Interviewer: The target is a BrnT family toxin from Burkholderiaceae: MEIEFDPAKDAGNRRKHGVSLAVAAELNWRAAQVEADDRFDYEEDRFIGYAPLGERVYCVAFTYRGDAVRIISLRKANRREVQRYEQQT

The starting binder is a nanobody: QVQLVESGGGLVQPGGSLRLSCAASGFTMYDSFMTWVRQAPGKGPEWIAVIREEIVVYRTDSTKGRFTISRDNAKNTLYLQMTSLKPEDTALYYCAKLNSRRKTLDYRGPGTQVTVSS

Designer: Every structure and change in binding here is a computational prediction, not an observation.

Interviewer: Should the binder changes p.Phe33Trp and p.Arg52Trp be avoided?

Designer: As a pair, yes; predicted binding drops sharply. In the starting binder, Phe33 in CDR1 rests against target Tyr42 and Tyr64. Arg52 in CDR2 lies against that same Tyr64, hydrogen-bonds to it through its own backbone, and also bonds to the backbone of target Gly66. The tryptophans may be too bulky, but the variant cannot be placed reliably.

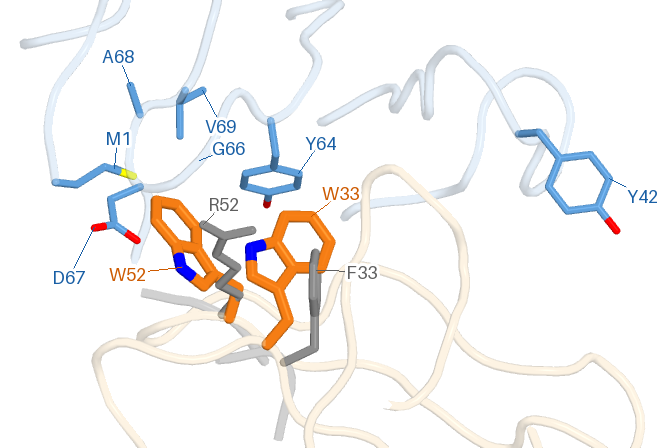
Binder changes p.Phe33Trp and p.Arg52Trp near target Tyr42, Tyr64 and Gly66, with old side chains gray, new ones orange and target residues blue. Here and below, any dashes link polar atoms that lie close in one sampled model; the text counts only contacts that most of the models share.

Interviewer: Would you keep or drop a design with p.Phe33Ile and p.Lys103Ile?

Designer: Drop it; modelled binding suffers badly, and no dependable complex emerges. Binder position 33 loses the ring that meets the target tyrosines, while Lys103 in CDR3 only grazes target Arg39, Phe40 and Asp41. The ring seems the likelier loss, though the effects aren't separated.

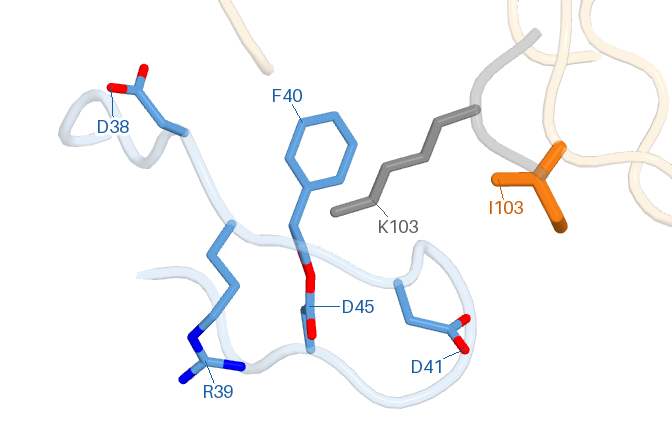
Binder change p.Lys103Ile, overlaid on the earlier pose, near target Arg39, Phe40 and Asp41.

Interviewer: Evaluate p.Arg52Asn with p.Leu98Met: better binder, worse or equivalent?

Designer: Far worse, by prediction, with no trustworthy placement. Asparagine is probably too short to reproduce what binder Arg52 does at target Tyr64 and Gly66. Binder Leu98 has little contact to lose, just a brush with target Tyr42.

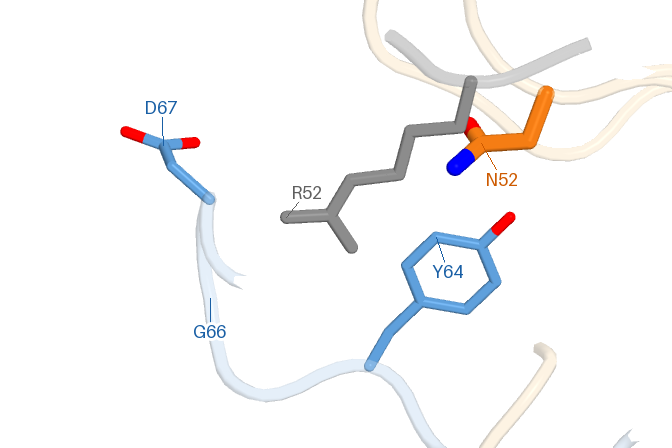
Binder change p.Arg52Asn beside target Tyr64, Gly66 and Asp67.

Interviewer: Should p.Val57Tyr with p.Asn99Leu be avoided?

Designer: Yes, computed binding falls steeply. Binder Val57 sits against target Phe47 and Tyr64, whereas binder Asn99 scarcely reaches target Tyr42. A tyrosine in place of the small valine could crowd those rings, though the variant's position is too uncertain to tell.

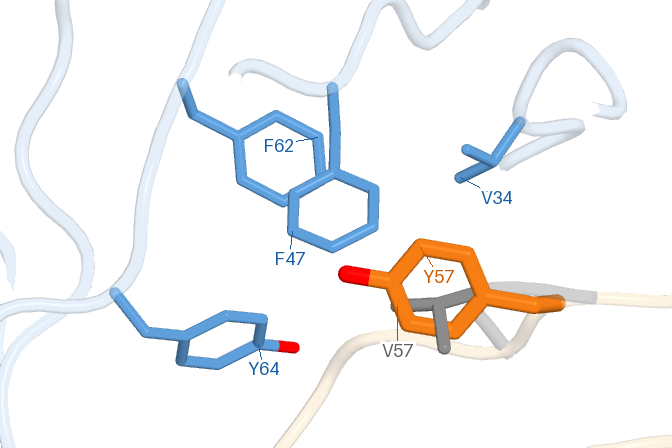
Binder change p.Val57Tyr, overlaid on the earlier pose, near target Val34, Phe47 and Tyr64.

Interviewer: Keep or drop p.Arg52Ile with p.Ser100Val?

Designer: Drop it; expected binding is much weaker, and the complex is unresolved. Isoleucine is hydrophobic and has no side-chain donor to replace binder Arg52's bond to target Gly66. Binder Ser100 is only in marginal contact with target Tyr42, so I suspect the arginine more.

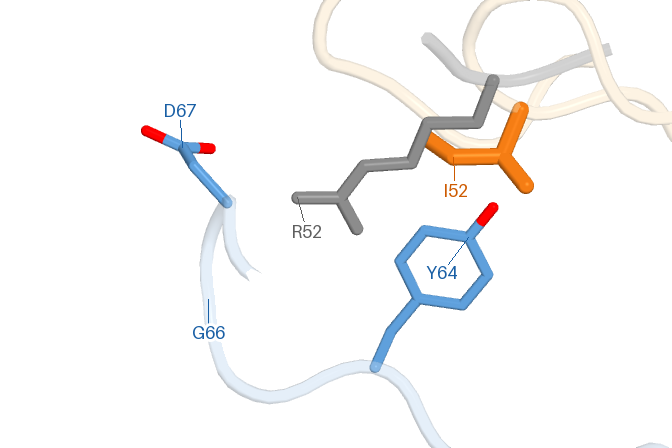
Binder change p.Arg52Ile beside target Tyr64, Gly66 and Asp67.

Interviewer: How do you rate p.Arg52Ser with p.Glu54His: better, worse or equivalent?

Designer: A far worse binder in the model, without a credible pose. Besides shortening Arg52, it removes binder Glu54, which touches target Met1 and forms a salt bridge with target Arg30. Histidine cannot supply that negative charge, so either change could be costly.

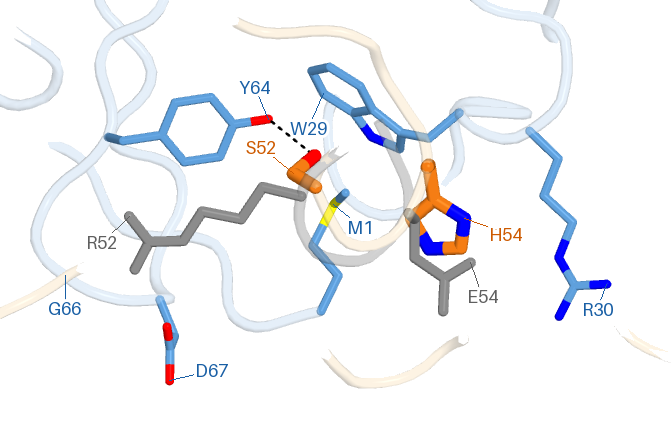
Binder changes p.Arg52Ser and p.Glu54His near target Met1, Arg30, Tyr64 and Gly66.

Interviewer: Should p.Asp31Ser with p.Leu98Ala be avoided?

Designer: No, it boosts predicted binding and becomes the current lead. Binder Asp31 holds a negative charge close to target Asp67, and serine replaces that likely repulsion with a hydrogen bond. Binder Ala98 makes no lasting contact. Elsewhere, binder Val57 gains target Val34 and binder Arg101 gains target Ala36 and Phe47, while binder Arg59 loses its bond to the backbone of target Ala32. Charge relief is a plausible cause, but both changes carry forward together.

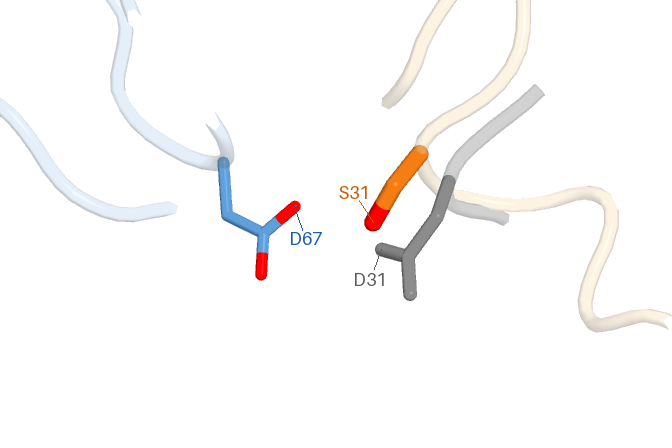
Binder change p.Asp31Ser beside target Asp67.

Interviewer: On that lead, would you keep p.Glu53Asp with p.Ile55Gln?

Designer: Drop it; computed binding suffers greatly, and no reliable arrangement is found. Binder Ile55 nestles among target Met1, Trp29, Phe62 and Val69, a hydrophobic patch that probably suits a polar amide poorly. Shortening binder Glu53 might also weaken its contact with target Met1.

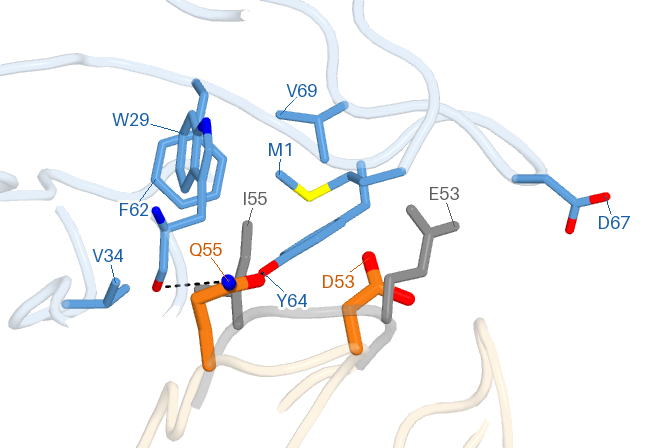
Binder changes p.Glu53Asp and p.Ile55Gln near target Met1, Trp29, Phe62 and Val69.

Interviewer: Evaluate p.Arg102Gly with p.Lys103Met against the current lead.

Designer: A worse binder, as modelled. Binder Arg102 has no stable contact, Lys103 only skims target Asp45, and neither replacement engages the target. Binder Ser100 and Arg101 pick up contacts with that aspartate, while Arg101 leaves target Ala36. These shifts don't clearly explain the decline.

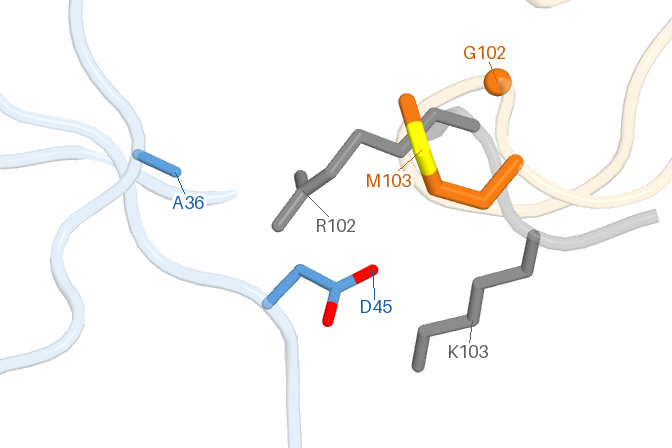
Binder changes p.Arg102Gly and p.Lys103Met with target Ala36 and Asp45.

Interviewer: Is p.Arg52Val with p.Glu54Asp one to avoid?

Designer: Yes, predicted binding drops a long way, leaving the pose uncertain. Valine lacks binder Arg52's reach and polar tip. Aspartate keeps binder Glu54's charge, but on a shorter arm that may serve target Met1 and Arg30 less well.

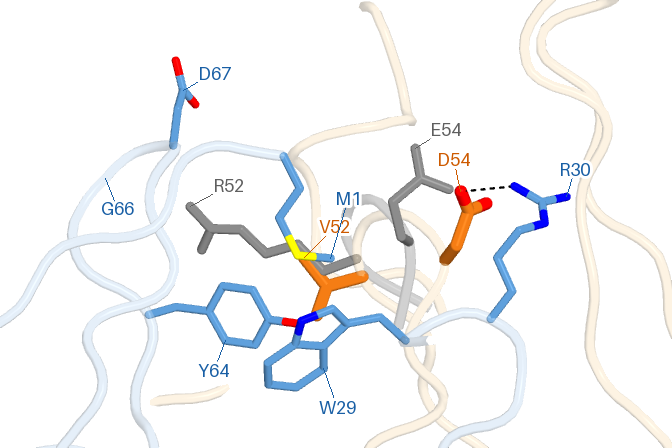
Binder changes p.Arg52Val and p.Glu54Asp near target Met1, Arg30, Tyr64 and Gly66.

Interviewer: Would you keep or drop p.Glu53Gln with p.Ser100Ile?

Designer: Keep it; modelled binding improves, making this the current lead. Binder Gln53 retains the contact with target Met1 and adds a hydrogen bond to the backbone of target Asp67, where a neutral amide may be more welcome than an acid. Binder Ser100 hardly meets target Asp45, but Ile100 settles against target Phe47, while binder Arg101 lets go of that ring and target Ala36. Either change, or both, could supply the gain.

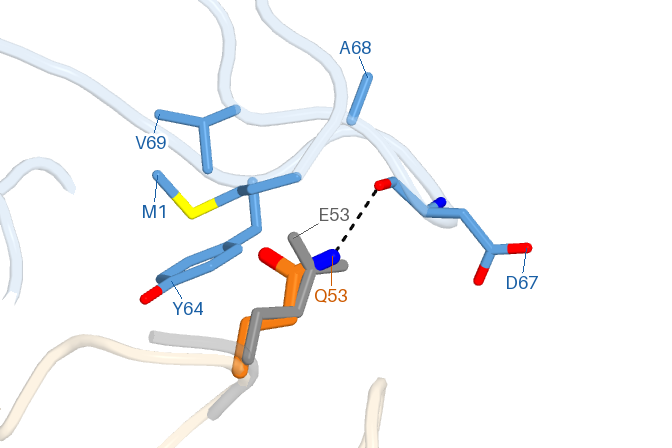
Binder change p.Glu53Gln near target Met1, Tyr64 and Asp67.

Interviewer: Is p.Arg52Val with p.Ile100Tyr better, worse or equivalent?

Designer: Far worse, by prediction. Binder Val52 still touches target Tyr64, but the hydrogen bonds to it and to Gly66 vanish, and binder Gln53 loses target Met1. Binder Tyr100 keeps target Phe47 and, like binder Phe33, gains target Asp45, while binder Arg101 pairs with target Asp41. Those additions apparently cannot make up for the losses.

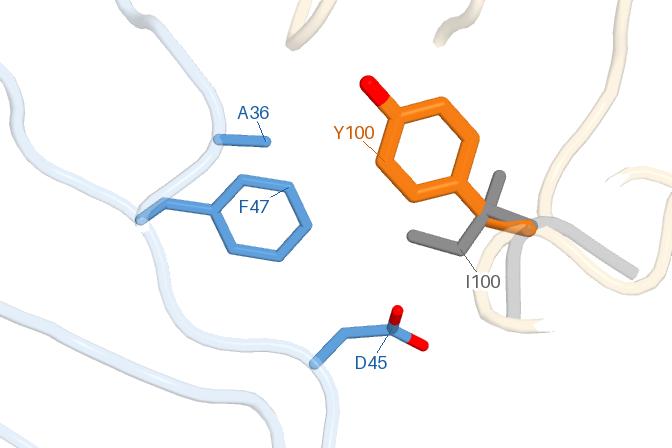
Binder change p.Ile100Tyr near target Ala36, Asp45 and Phe47.

Interviewer: Should p.Ser31Asn with p.Phe33Tyr be avoided?

Designer: No, computed binding rises, and both join the current lead. Binder Asn31 keeps serine's hydrogen bond to target Asp67 and also lies against that residue, which now forms a salt bridge with binder Arg52. Binder Tyr33 contacts target Phe47 and Tyr64, as phenylalanine does in the preceding lead. Closer engagement of the aspartate may explain the gain, though neither change is isolated.

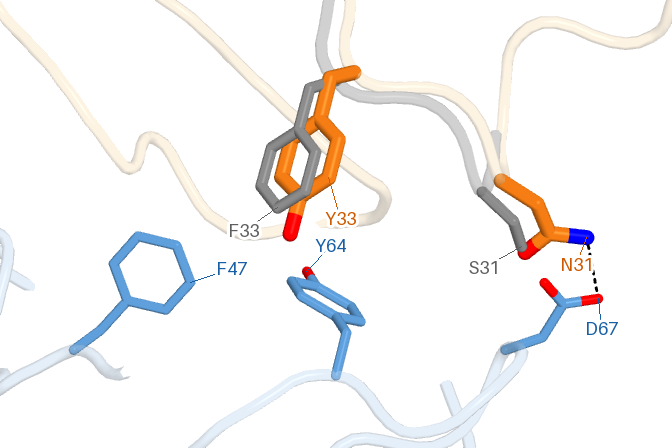
Binder changes p.Ser31Asn and p.Phe33Tyr near target Phe47, Tyr64 and Asp67.

Interviewer: Keep or drop p.Gln53Leu with p.Arg59Ser?

Designer: Either way; expected binding hardly shifts, so the lead stays. Binder Leu53 keeps target Met1 and Tyr64, trading a hydrogen bond for packing against target Asp67 and Ala68. Binder Ser59 gives up a faint contact with target residues 32 to 34. Elsewhere, gains and losses seem to cancel: for example, binder Arg52's salt bridge goes, while binder Arg101 forms one with target Asp41.

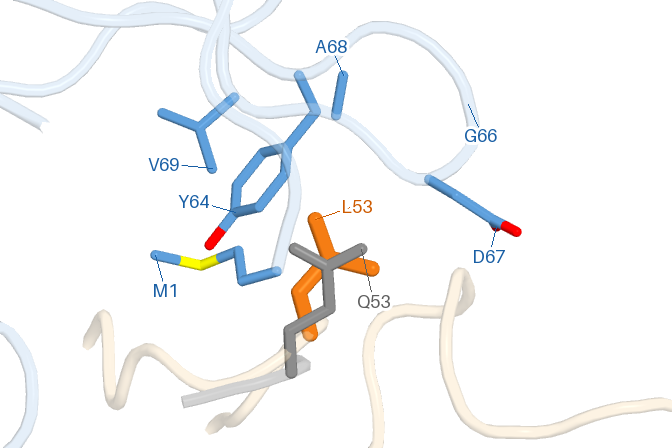
Binder change p.Gln53Leu near target Met1, Tyr64, Asp67 and Ala68.

Interviewer: Evaluate p.Asn31Arg with p.Ile55Tyr: better, worse or equivalent?

Designer: Much worse in the model, with no convincing complex. Tyrosine may be too large for binder Ile55's place against target Met1, Trp29 and Phe62. Arginine would complement target Asp67 in charge, yet might not fit where binder Asn31 does.

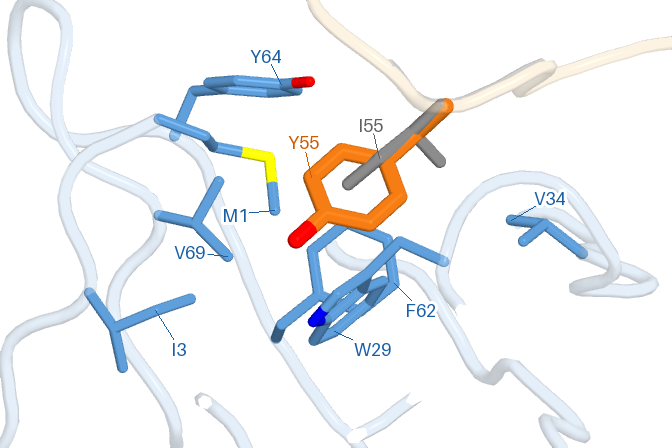
Binder change p.Ile55Tyr, overlaid on the earlier pose, near target Met1, Trp29 and Phe62.

Interviewer: Should p.Arg52Val with p.Val57Met be avoided?

Designer: Yes, predicted binding plunges. Binder Val52 stays against target Tyr64 but lacks arginine's hydrogen bonds and salt bridge. Binder Met57 holds target Phe47 and loses Val34. Binder Tyr33 also slips off target Tyr64, and binder Ile100 off target Asp45, suggesting a wider loosening.

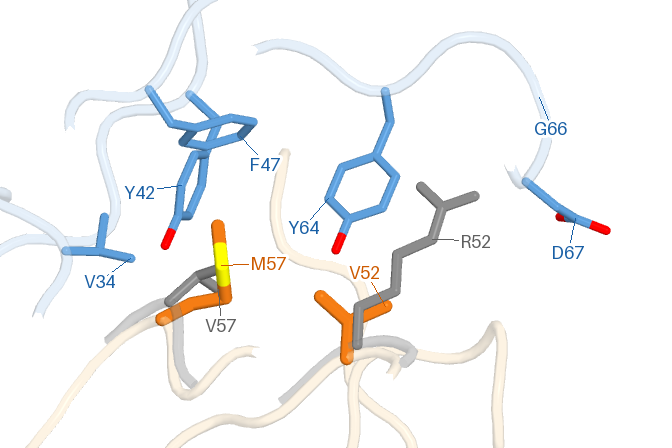
Binder changes p.Arg52Val and p.Val57Met near target Val34, Phe47, Tyr64 and Asp67.

Interviewer: Would you keep or drop p.Asn31Tyr with p.Val56Phe?

Designer: Either way; modelled binding is about level, and the lead is unchanged. Binder Tyr31 leans on target Asp67 without asparagine's hydrogen bond, and binder position 56 only grazes target Val34 with either side chain. Binder Arg52's salt bridge and Glu54's packing against target Arg30 go, perhaps offset by binder Tyr33 bonding to target Asp45 and binder Ile55 reaching target Val69.

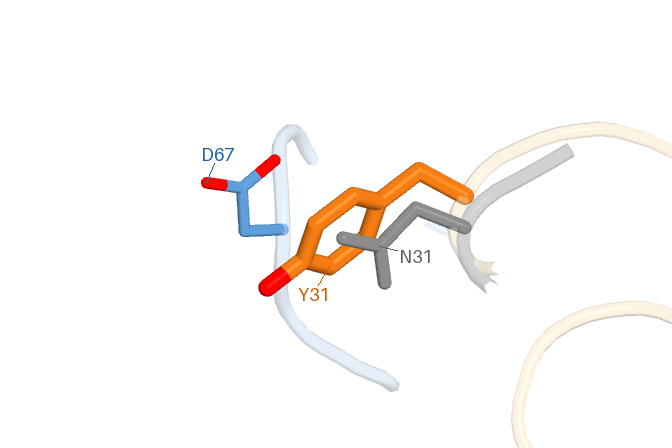
Binder change p.Asn31Tyr beside target Asp67.

Interviewer: How does p.Tyr33Leu with p.Glu54Asp compare: better, worse or equivalent?

Designer: Far worse, as computed. Binder Leu33 loses the ring's hold on target Phe47 and Tyr64. Binder Asp54 keeps the salt bridge to target Arg30 but no longer reaches Met1. In CDR3, Ile100 loses its packing against target Asp45 and Phe47, and Arg101 against Asp45, so the ring may also help seat that loop.

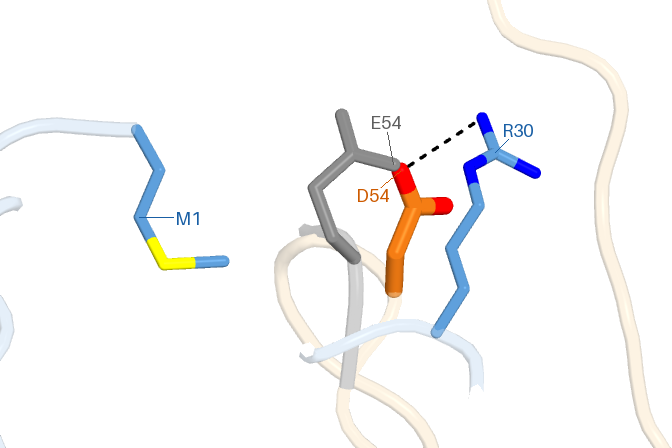
Binder change p.Glu54Asp beside target Met1 and Arg30.

Interviewer: Should p.Ile55Ser with p.Arg59Tyr be avoided?

Designer: Yes, expected binding drops heavily, and the binder's placement becomes unreliable. Small, polar serine would probably leave target Met1, Trp29 and Phe62 poorly covered. Binder Arg59 only skirts target Ala32, Gln33 and Val34, though a cost from tyrosine can't be excluded.

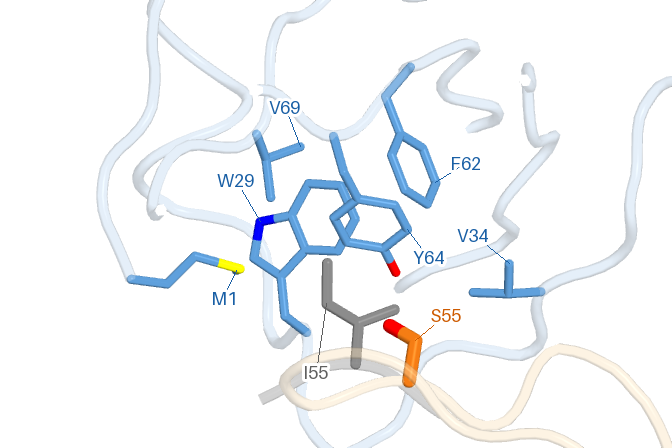
Binder change p.Ile55Ser near target Met1, Trp29 and Phe62.

Interviewer: Which design ranks highest overall?

Designer: The one combining p.Asp31Asn, p.Phe33Tyr, p.Glu53Gln, p.Leu98Ala and p.Ser100Ile. It is predicted to bind far better than the start, with a confidently modelled interface.

Its sequence is: QVQLVESGGGLVQPGGSLRLSCAASGFTMYNSYMTWVRQAPGKGPEWIAVIRQEIVVYRTDSTKGRFTISRDNAKNTLYLQMTSLKPEDTALYYCAKANIRRKTLDYRGPGTQVTVSS

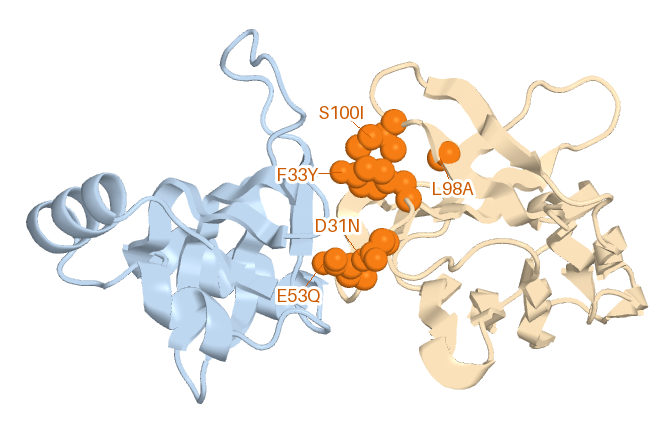
The whole final complex, with the target pale blue, the binder pale orange and side chains that differ from the start as orange spheres.

Interviewer: What does this target want from a binder?

Designer: The predictions favor an interface centred on CDR2. Binder Arg52 supplies a long, positive, hydrogen-bonding side chain for target Tyr64, Gly66 and Asp67, and every design replacing it fares far worse. Binder Ile55 and Val57 offer compact hydrophobic groups to the patches around target Trp29 and Phe47, and binder Glu54 pairs with target Arg30.

Around that core, they favor an aromatic ring at binder position 33, phenylalanine or tyrosine, and neutral residues at 31 and 53, where several shapes are tolerated. In the best design, binder Tyr30 bonds to the backbone of target Met1, binder Ile100 covers target Phe47, and binder Arg101 pairs with target Asp45.

They disfavor acids facing target Asp67, polar or bulky replacements for binder Ile55, larger residues at 57, and loss of the ring at 33. Because the changes come in pairs, each of these single-position preferences remains an inference.